# Reading a minibinder interface through its side chains

The target, a DUF4258 domain-containing protein from Gammaproteobacteria: MHISKHAQVRMQQRAISTRTLNILNQYGRKVHDGHKGIIVFLDKKAKDRIRMDLPKQEYLKIERKLDVYCVESDGQIITVGHRYKPVHH

The starting design, a 90-residue minibinder: MSKRESREEIERRILSEVIRLAILQFDNQPIPDAEIFEQLKDDIDDALDHFMEKYGVPEEKRSEFKRKHAPIFKELIEALEREYRERRRR

The site combined a sheet bearing target V31, I39, F41, Y69, V71, I78 and T79, a helical patch with H6, R10 and R14, and loop residues including D33, H35 and Y84. The binder's first helix lay against the sheet, and its second reached the helical patch. All structures and binding effects here were computed, not measured in a laboratory.

Each mutant was made from, and compared with, the reference: the best design so far, initially the starting one.

## 1. D46->I

Binder D46 hydrogen-bonded to target H6 and T79 and formed a salt bridge with R10. With isoleucine, the predicted hold was neither tighter nor looser, and the reference stayed. I46 still touched all three, while binder D42 picked up a bridge to R10, perhaps offsetting the lost polar bonds.

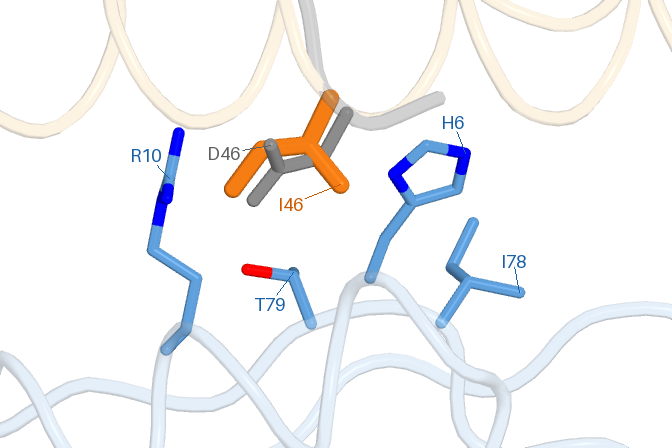
Binder D46->I beside target H6, R10 and T79, with the old side chain gray, the new one orange and target residues blue. Here and below, any dashes link polar atoms that lie close in one sampled model; the text follows the consensus of the predictions, so the two can differ.

## 2. R20->E, N28->Q, P30->F, D46->P

Binder R20 touched target D33 and H35; N28 met V31, I39, F41 and R83; P30 met R83 and K85; and D46 held H6, R10 and T79. In predicted binding, this mutant was a large step backward, with no reliable placement on the target. An acid near target D33 and a proline within a helix were both plausible culprits.

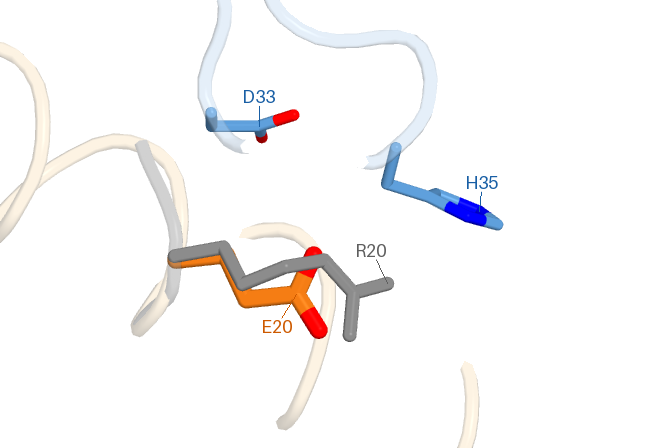
R20->E near target D33 and H35, overlaid on the earlier pose.

## 3. D33->S, Q39->Y, A47->R, D49->H

Binder Q39 hydrogen-bonded to target Y69 and the H82 backbone, and D49 to H6. Binder A47 grazed target I78, while binder D33 had no lasting contact. The modelled interaction lost much of its strength, and no dependable arrangement emerged. Larger side chains at 39 or 47 may have crowded the interface.

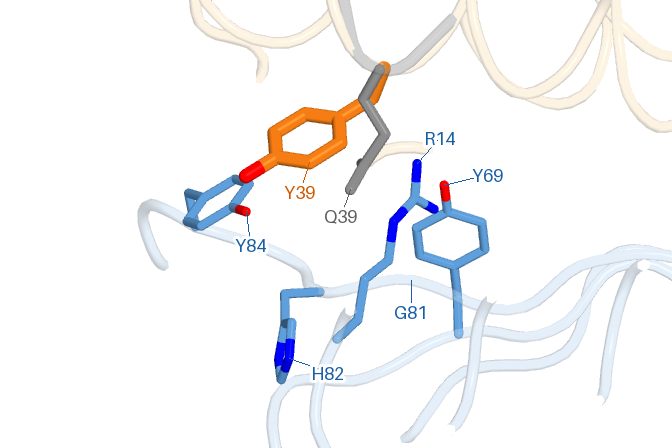
Q39->Y among target R14, Y69 and H82, overlaid on the earlier pose.

## 4. R20->Q, E35->I, D43->N, K54->Y

Binder R20 lay against target D33 and H35, and E35 brushed Y84. Binder D43 and K54 formed salt bridges with target R14 and D74, respectively. Predicted binding worsened greatly, leaving the binder's position uncertain. Four charges vanished together, so none could be singled out.

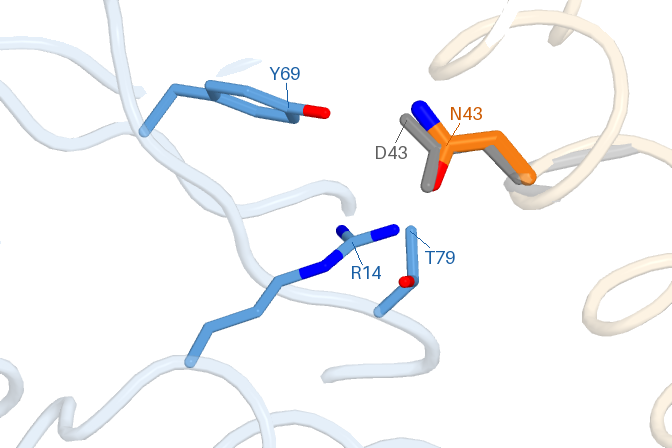
D43->N near target R14, Y69 and T79, overlaid on the earlier pose.

## 5. L21->Y, N28->A, P30->A, A47->N

Binder L21 rested on target G37 and V71, N28 and P30 flanked R83, and A47 skimmed I78. Engagement was expected to be severely impaired, and no convincing complex formed. Tyrosine may have overfilled the space at 21, though the alanines also removed potential packing.

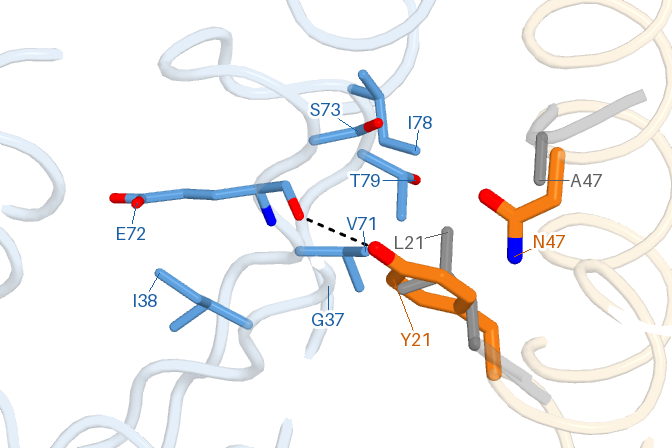
L21->Y and A47->N near target G37, V71 and I78.

## 6. L21->P

Here only binder L21, over target G37 and V71, changed. The computed hold was far looser, without a trustworthy docked position. Proline lacks the backbone NH that a helix needs, so it probably distorted the first helix besides removing leucine's packing.

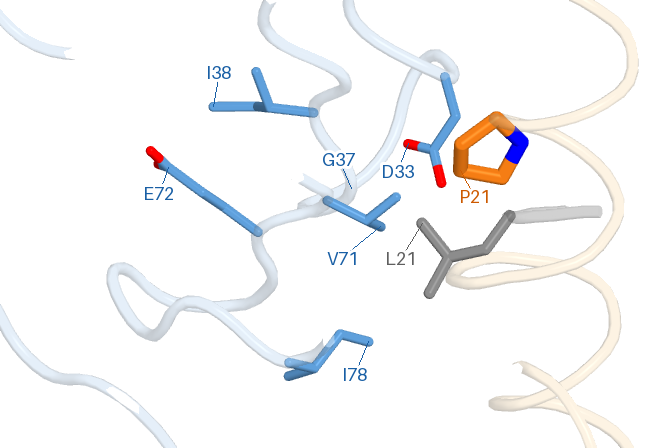
L21->P near target G37 and V71, overlaid on the earlier pose.

## 7. S16->A, D49->N

Binder S16 had no regular partner, while D49 hydrogen-bonded to target H6. The pair was a predicted improvement and became the reference. N49 touched H6 without the hydrogen bond, and A16 made no steady contact, so contacts did not explain the gain. Alanine may have stabilized the helix, but neither change was tested alone.

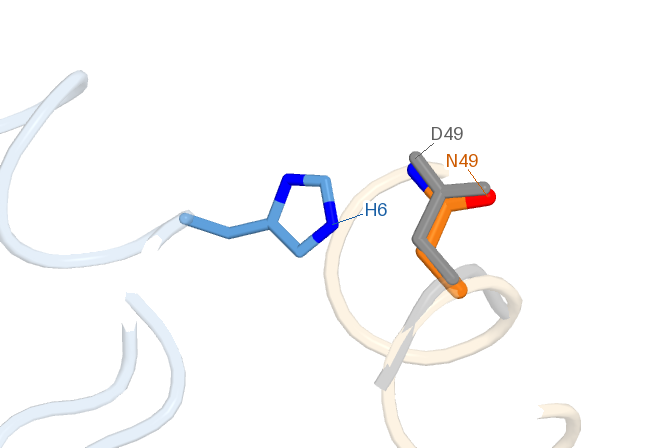
D49->N beside target H6.

## 8. R20->P

Binder R20 leaned on target D33 and H35. With proline, the predicted interaction weakened sharply. P20 reached only D33, and binder N28 lost target V31, suggesting a disturbance farther along the helix.

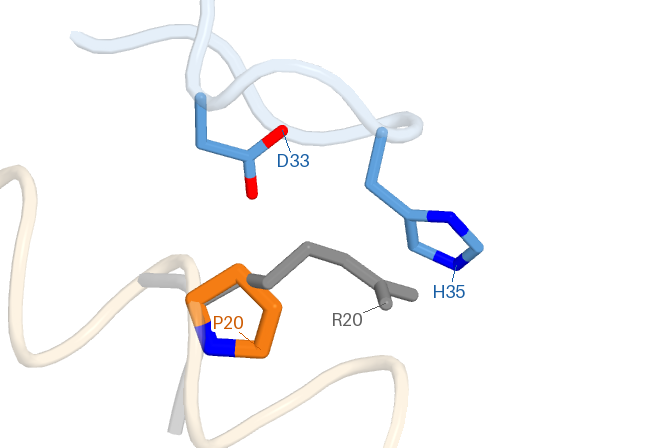
R20->P beside target D33 and H35.

## 9. Q25->I

In the reference, binder Q25 touched target I39 and V71. Computed binding improved, and isoleucine was carried forward. I25 settled against target Y69 and V71, a greasy surface that probably suited a hydrocarbon better than an amide. Binder I36 also gained contact with target Y84, and D42 a bridge to R10.

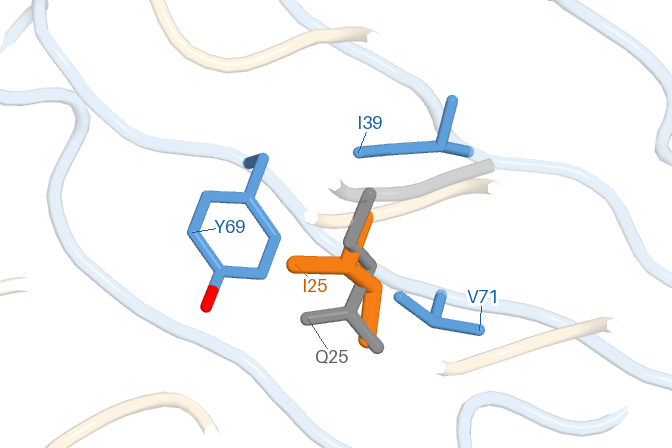
Q25->I among target I39, Y69 and V71.

## 10. Q29->Y

Binder Q29, in the loop after the first helix, only brushed target Y69, H82, R83 and Y84. Tyrosine was expected to impair engagement and was not kept. Y29 packed against target Y69, but binder E35 and I36 both left Y84, with E35 turning to K85. The new ring apparently cost more nearby than it contributed.

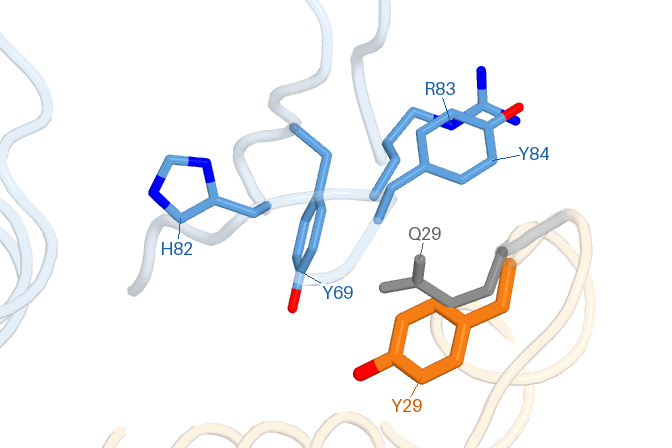
Q29->Y among target Y69, H82, R83 and Y84.

## 11. R20->I

Binder R20 again started beside target D33 and H35. The predicted hold became looser. I20 touched both, so contact alone seemed insufficient: arginine's positive charge probably suited the acidic D33. In the second helix, binder H50 gained target S73 and D74 while F51 lost S73.

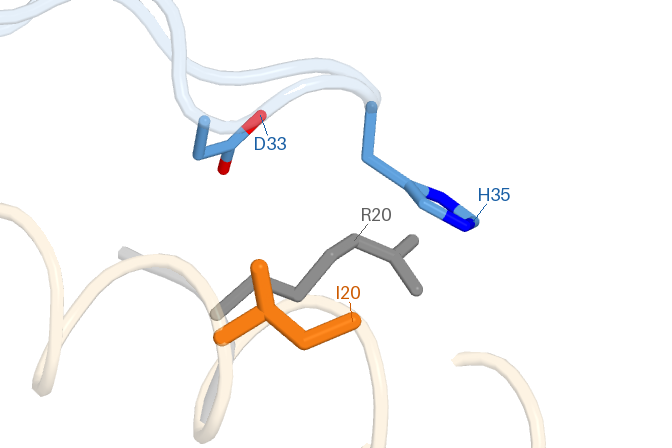
R20->I beside target D33 and H35.

## 12. S2->A, I31->A

Binder S2 had no steady partner, and I31 touched target P86. The modelled result was neither a gain nor a loss, so the reference stood. A31 retained P86 and added a backbone hydrogen bond with target Y84, suggesting that bulk here was dispensable.

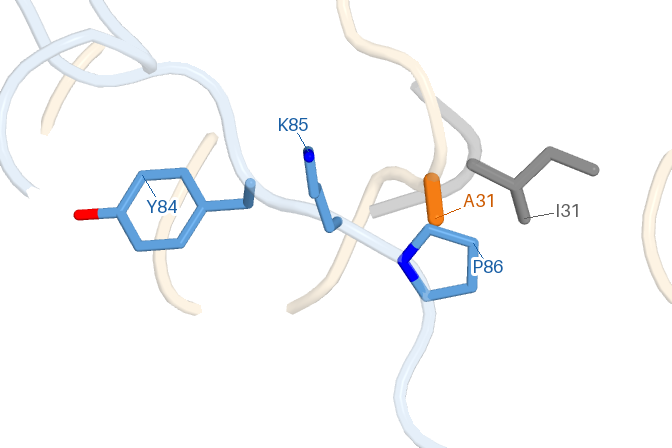
I31->A near target Y84, K85 and P86.

## 13. L24->A, P32->L, D33->R, E35->F

Binder L24 covered target V31, D33, I38 and I39. Binder E35 touched target Y84, binder D33 grazed it, and P32 had no consistent contact. The predicted interaction roughly kept its strength, and the changes were left behind. A24 retained only target D33 and I39, while F35 lay against Y84 and K85, possibly compensating.

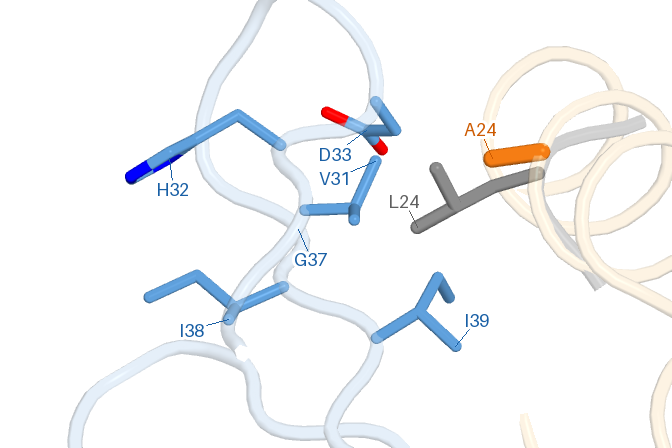
L24->A near target V31, D33, I38 and I39.

## 14. N49->L

Binder N49 rested against target H6. Computed binding was steady, and asparagine stayed. Leucine touched the same histidine, suggesting that this position did not require a polar group.

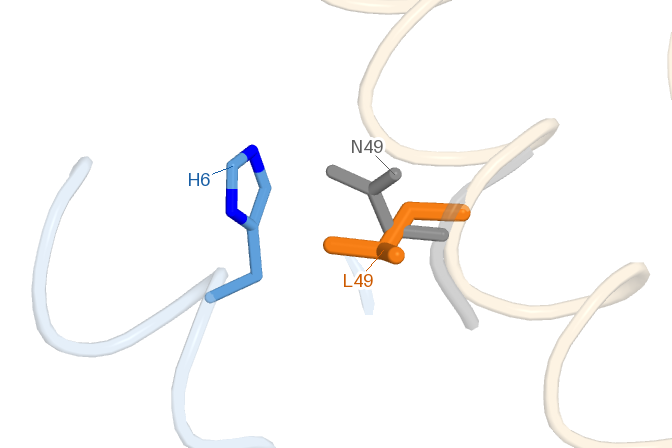
N49->L beside target H6.

## 15. K3->P, Q29->E, D42->G, D43->N

Binder K3 had no steady contact, and Q29 skirted target Y84 and its neighbors. Binder D42 formed salt bridges with target R10 and R14, while D43 bridged to R14 and hydrogen-bonded to Y69 and T79. Engagement was predicted to be enhanced, and all four changes entered the reference.

G42 kept only a backbone hydrogen bond to target R10, and N43 hydrogen-bonded to R14, Y69 and T79. Binder F51 gained target I78, while P3 and E29 added no firm contact. No change could be credited alone, but these salt bridges were evidently dispensable, and D43->N was less likely to have sunk mutant 4.

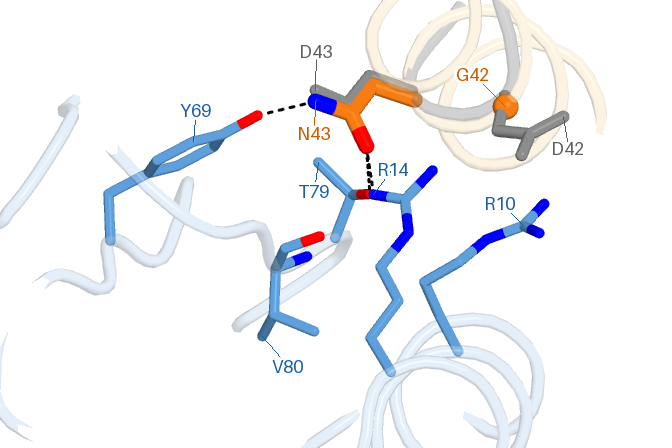
D43->N and D42->G near target R10, R14, Y69 and T79.

## 16. L24->D, P30->E

Binder L24 covered the patch around target V31 and I39, and P30 touched R83 and K85. The modelled hold was much looser. D24 put a negative charge close to target D33, and E30 had no stable partner. Repulsion and lost packing probably both contributed.

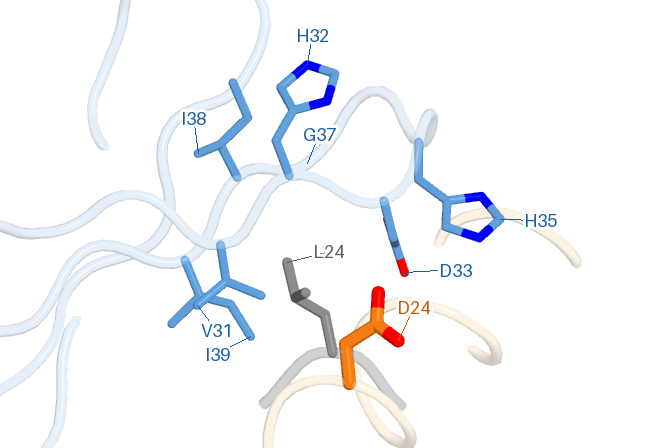
L24->D near target V31, D33, I38 and I39.

## 17. I36->F

Binder I36 lay against target Y84. Phenylalanine was a predicted improvement and joined the reference. F36 itself made no steady target contact, but binder E29 gained a hydrogen bond to the target Y84 backbone, N43 one to the V80 backbone, and E53 a salt bridge with K5. The ring may have acted indirectly, adjusting how the helices sat.

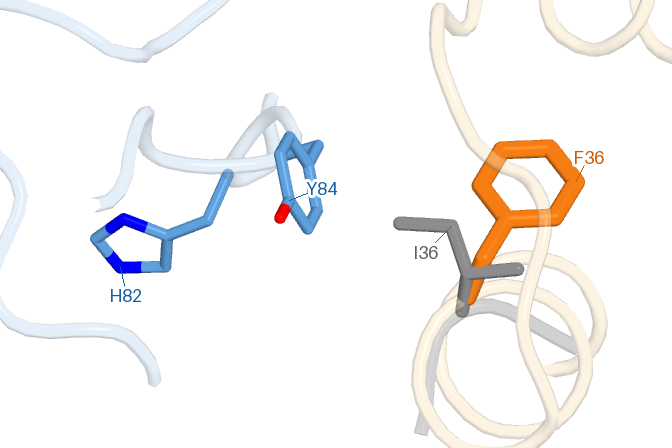
I36->F near target H82 and Y84.

## 18. E17->D, L24->A, P30->F, A47->G

Binder E17 grazed target H35 and S73, L24 covered the V31 and I39 patch, P30 touched R83, and A47 brushed I78. The computed interaction lost a great deal of strength. Although F30 reached target R83, K85 and P86, A24 lost V31 and I38, and G47 lost I78. Since mutant 13 had tolerated L24->A, the other changes or their combination were probably responsible.

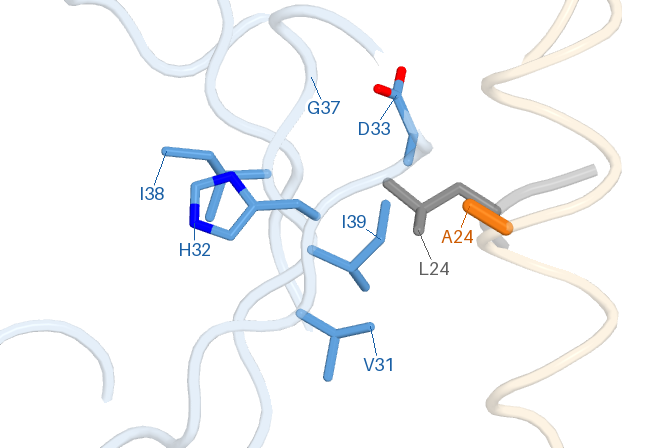
L24->A near target V31, D33, I38 and I39.

## The resulting design

Mutant 17 was the best overall, with predicted binding far better than the start. It carried K3->P, S16->A, Q25->I, Q29->E, I36->F, D42->G, D43->N and D49->N.

Its sequence: MSPRESREEIERRILAEVIRLAILIFDNEPIPDAEFFEQLKGNIDDALNHFMEKYGVPEEKRSEFKRKHAPIFKELIEALEREYRERRRR

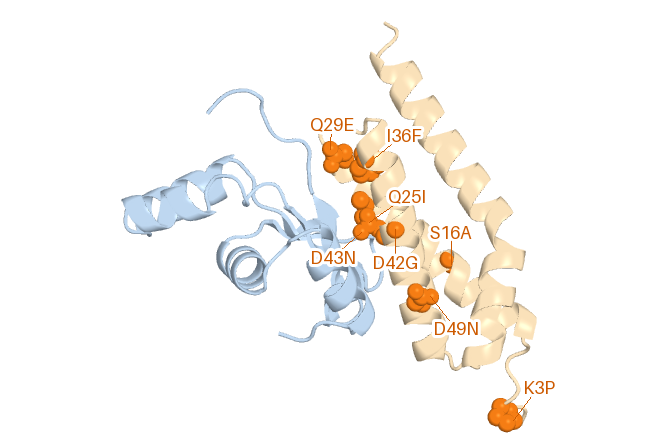
The final complex, with the target pale blue, the binder pale orange and changed side chains as orange spheres.

## What this target wants

The predictions favored an intact first helix with hydrophobic side chains at binder 21, 24 and 25, covering target V31, I39, Y69 and V71. Arginine was preferred at 20, beside target D33, and N28 linked the sheet to R83.

In the second helix, the best design used the amides Q39 and N43 to hydrogen-bond around target R14, Y69 and T79. Binder H50 and F51 covered target I78, while D46, E53 and K54 paired with target R10, K5 and D74. Positions 46 and 49 also tolerated hydrophobic residues, and phenylalanine was favored at 36 without steady target contact.

The predictions argued against proline at binder 20 or 21, tyrosine at 29 and, less conclusively, acids near target D33. Every mutant replacing binder P30 or A47 fared far worse, always alongside other changes, so keeping both was the cautious choice.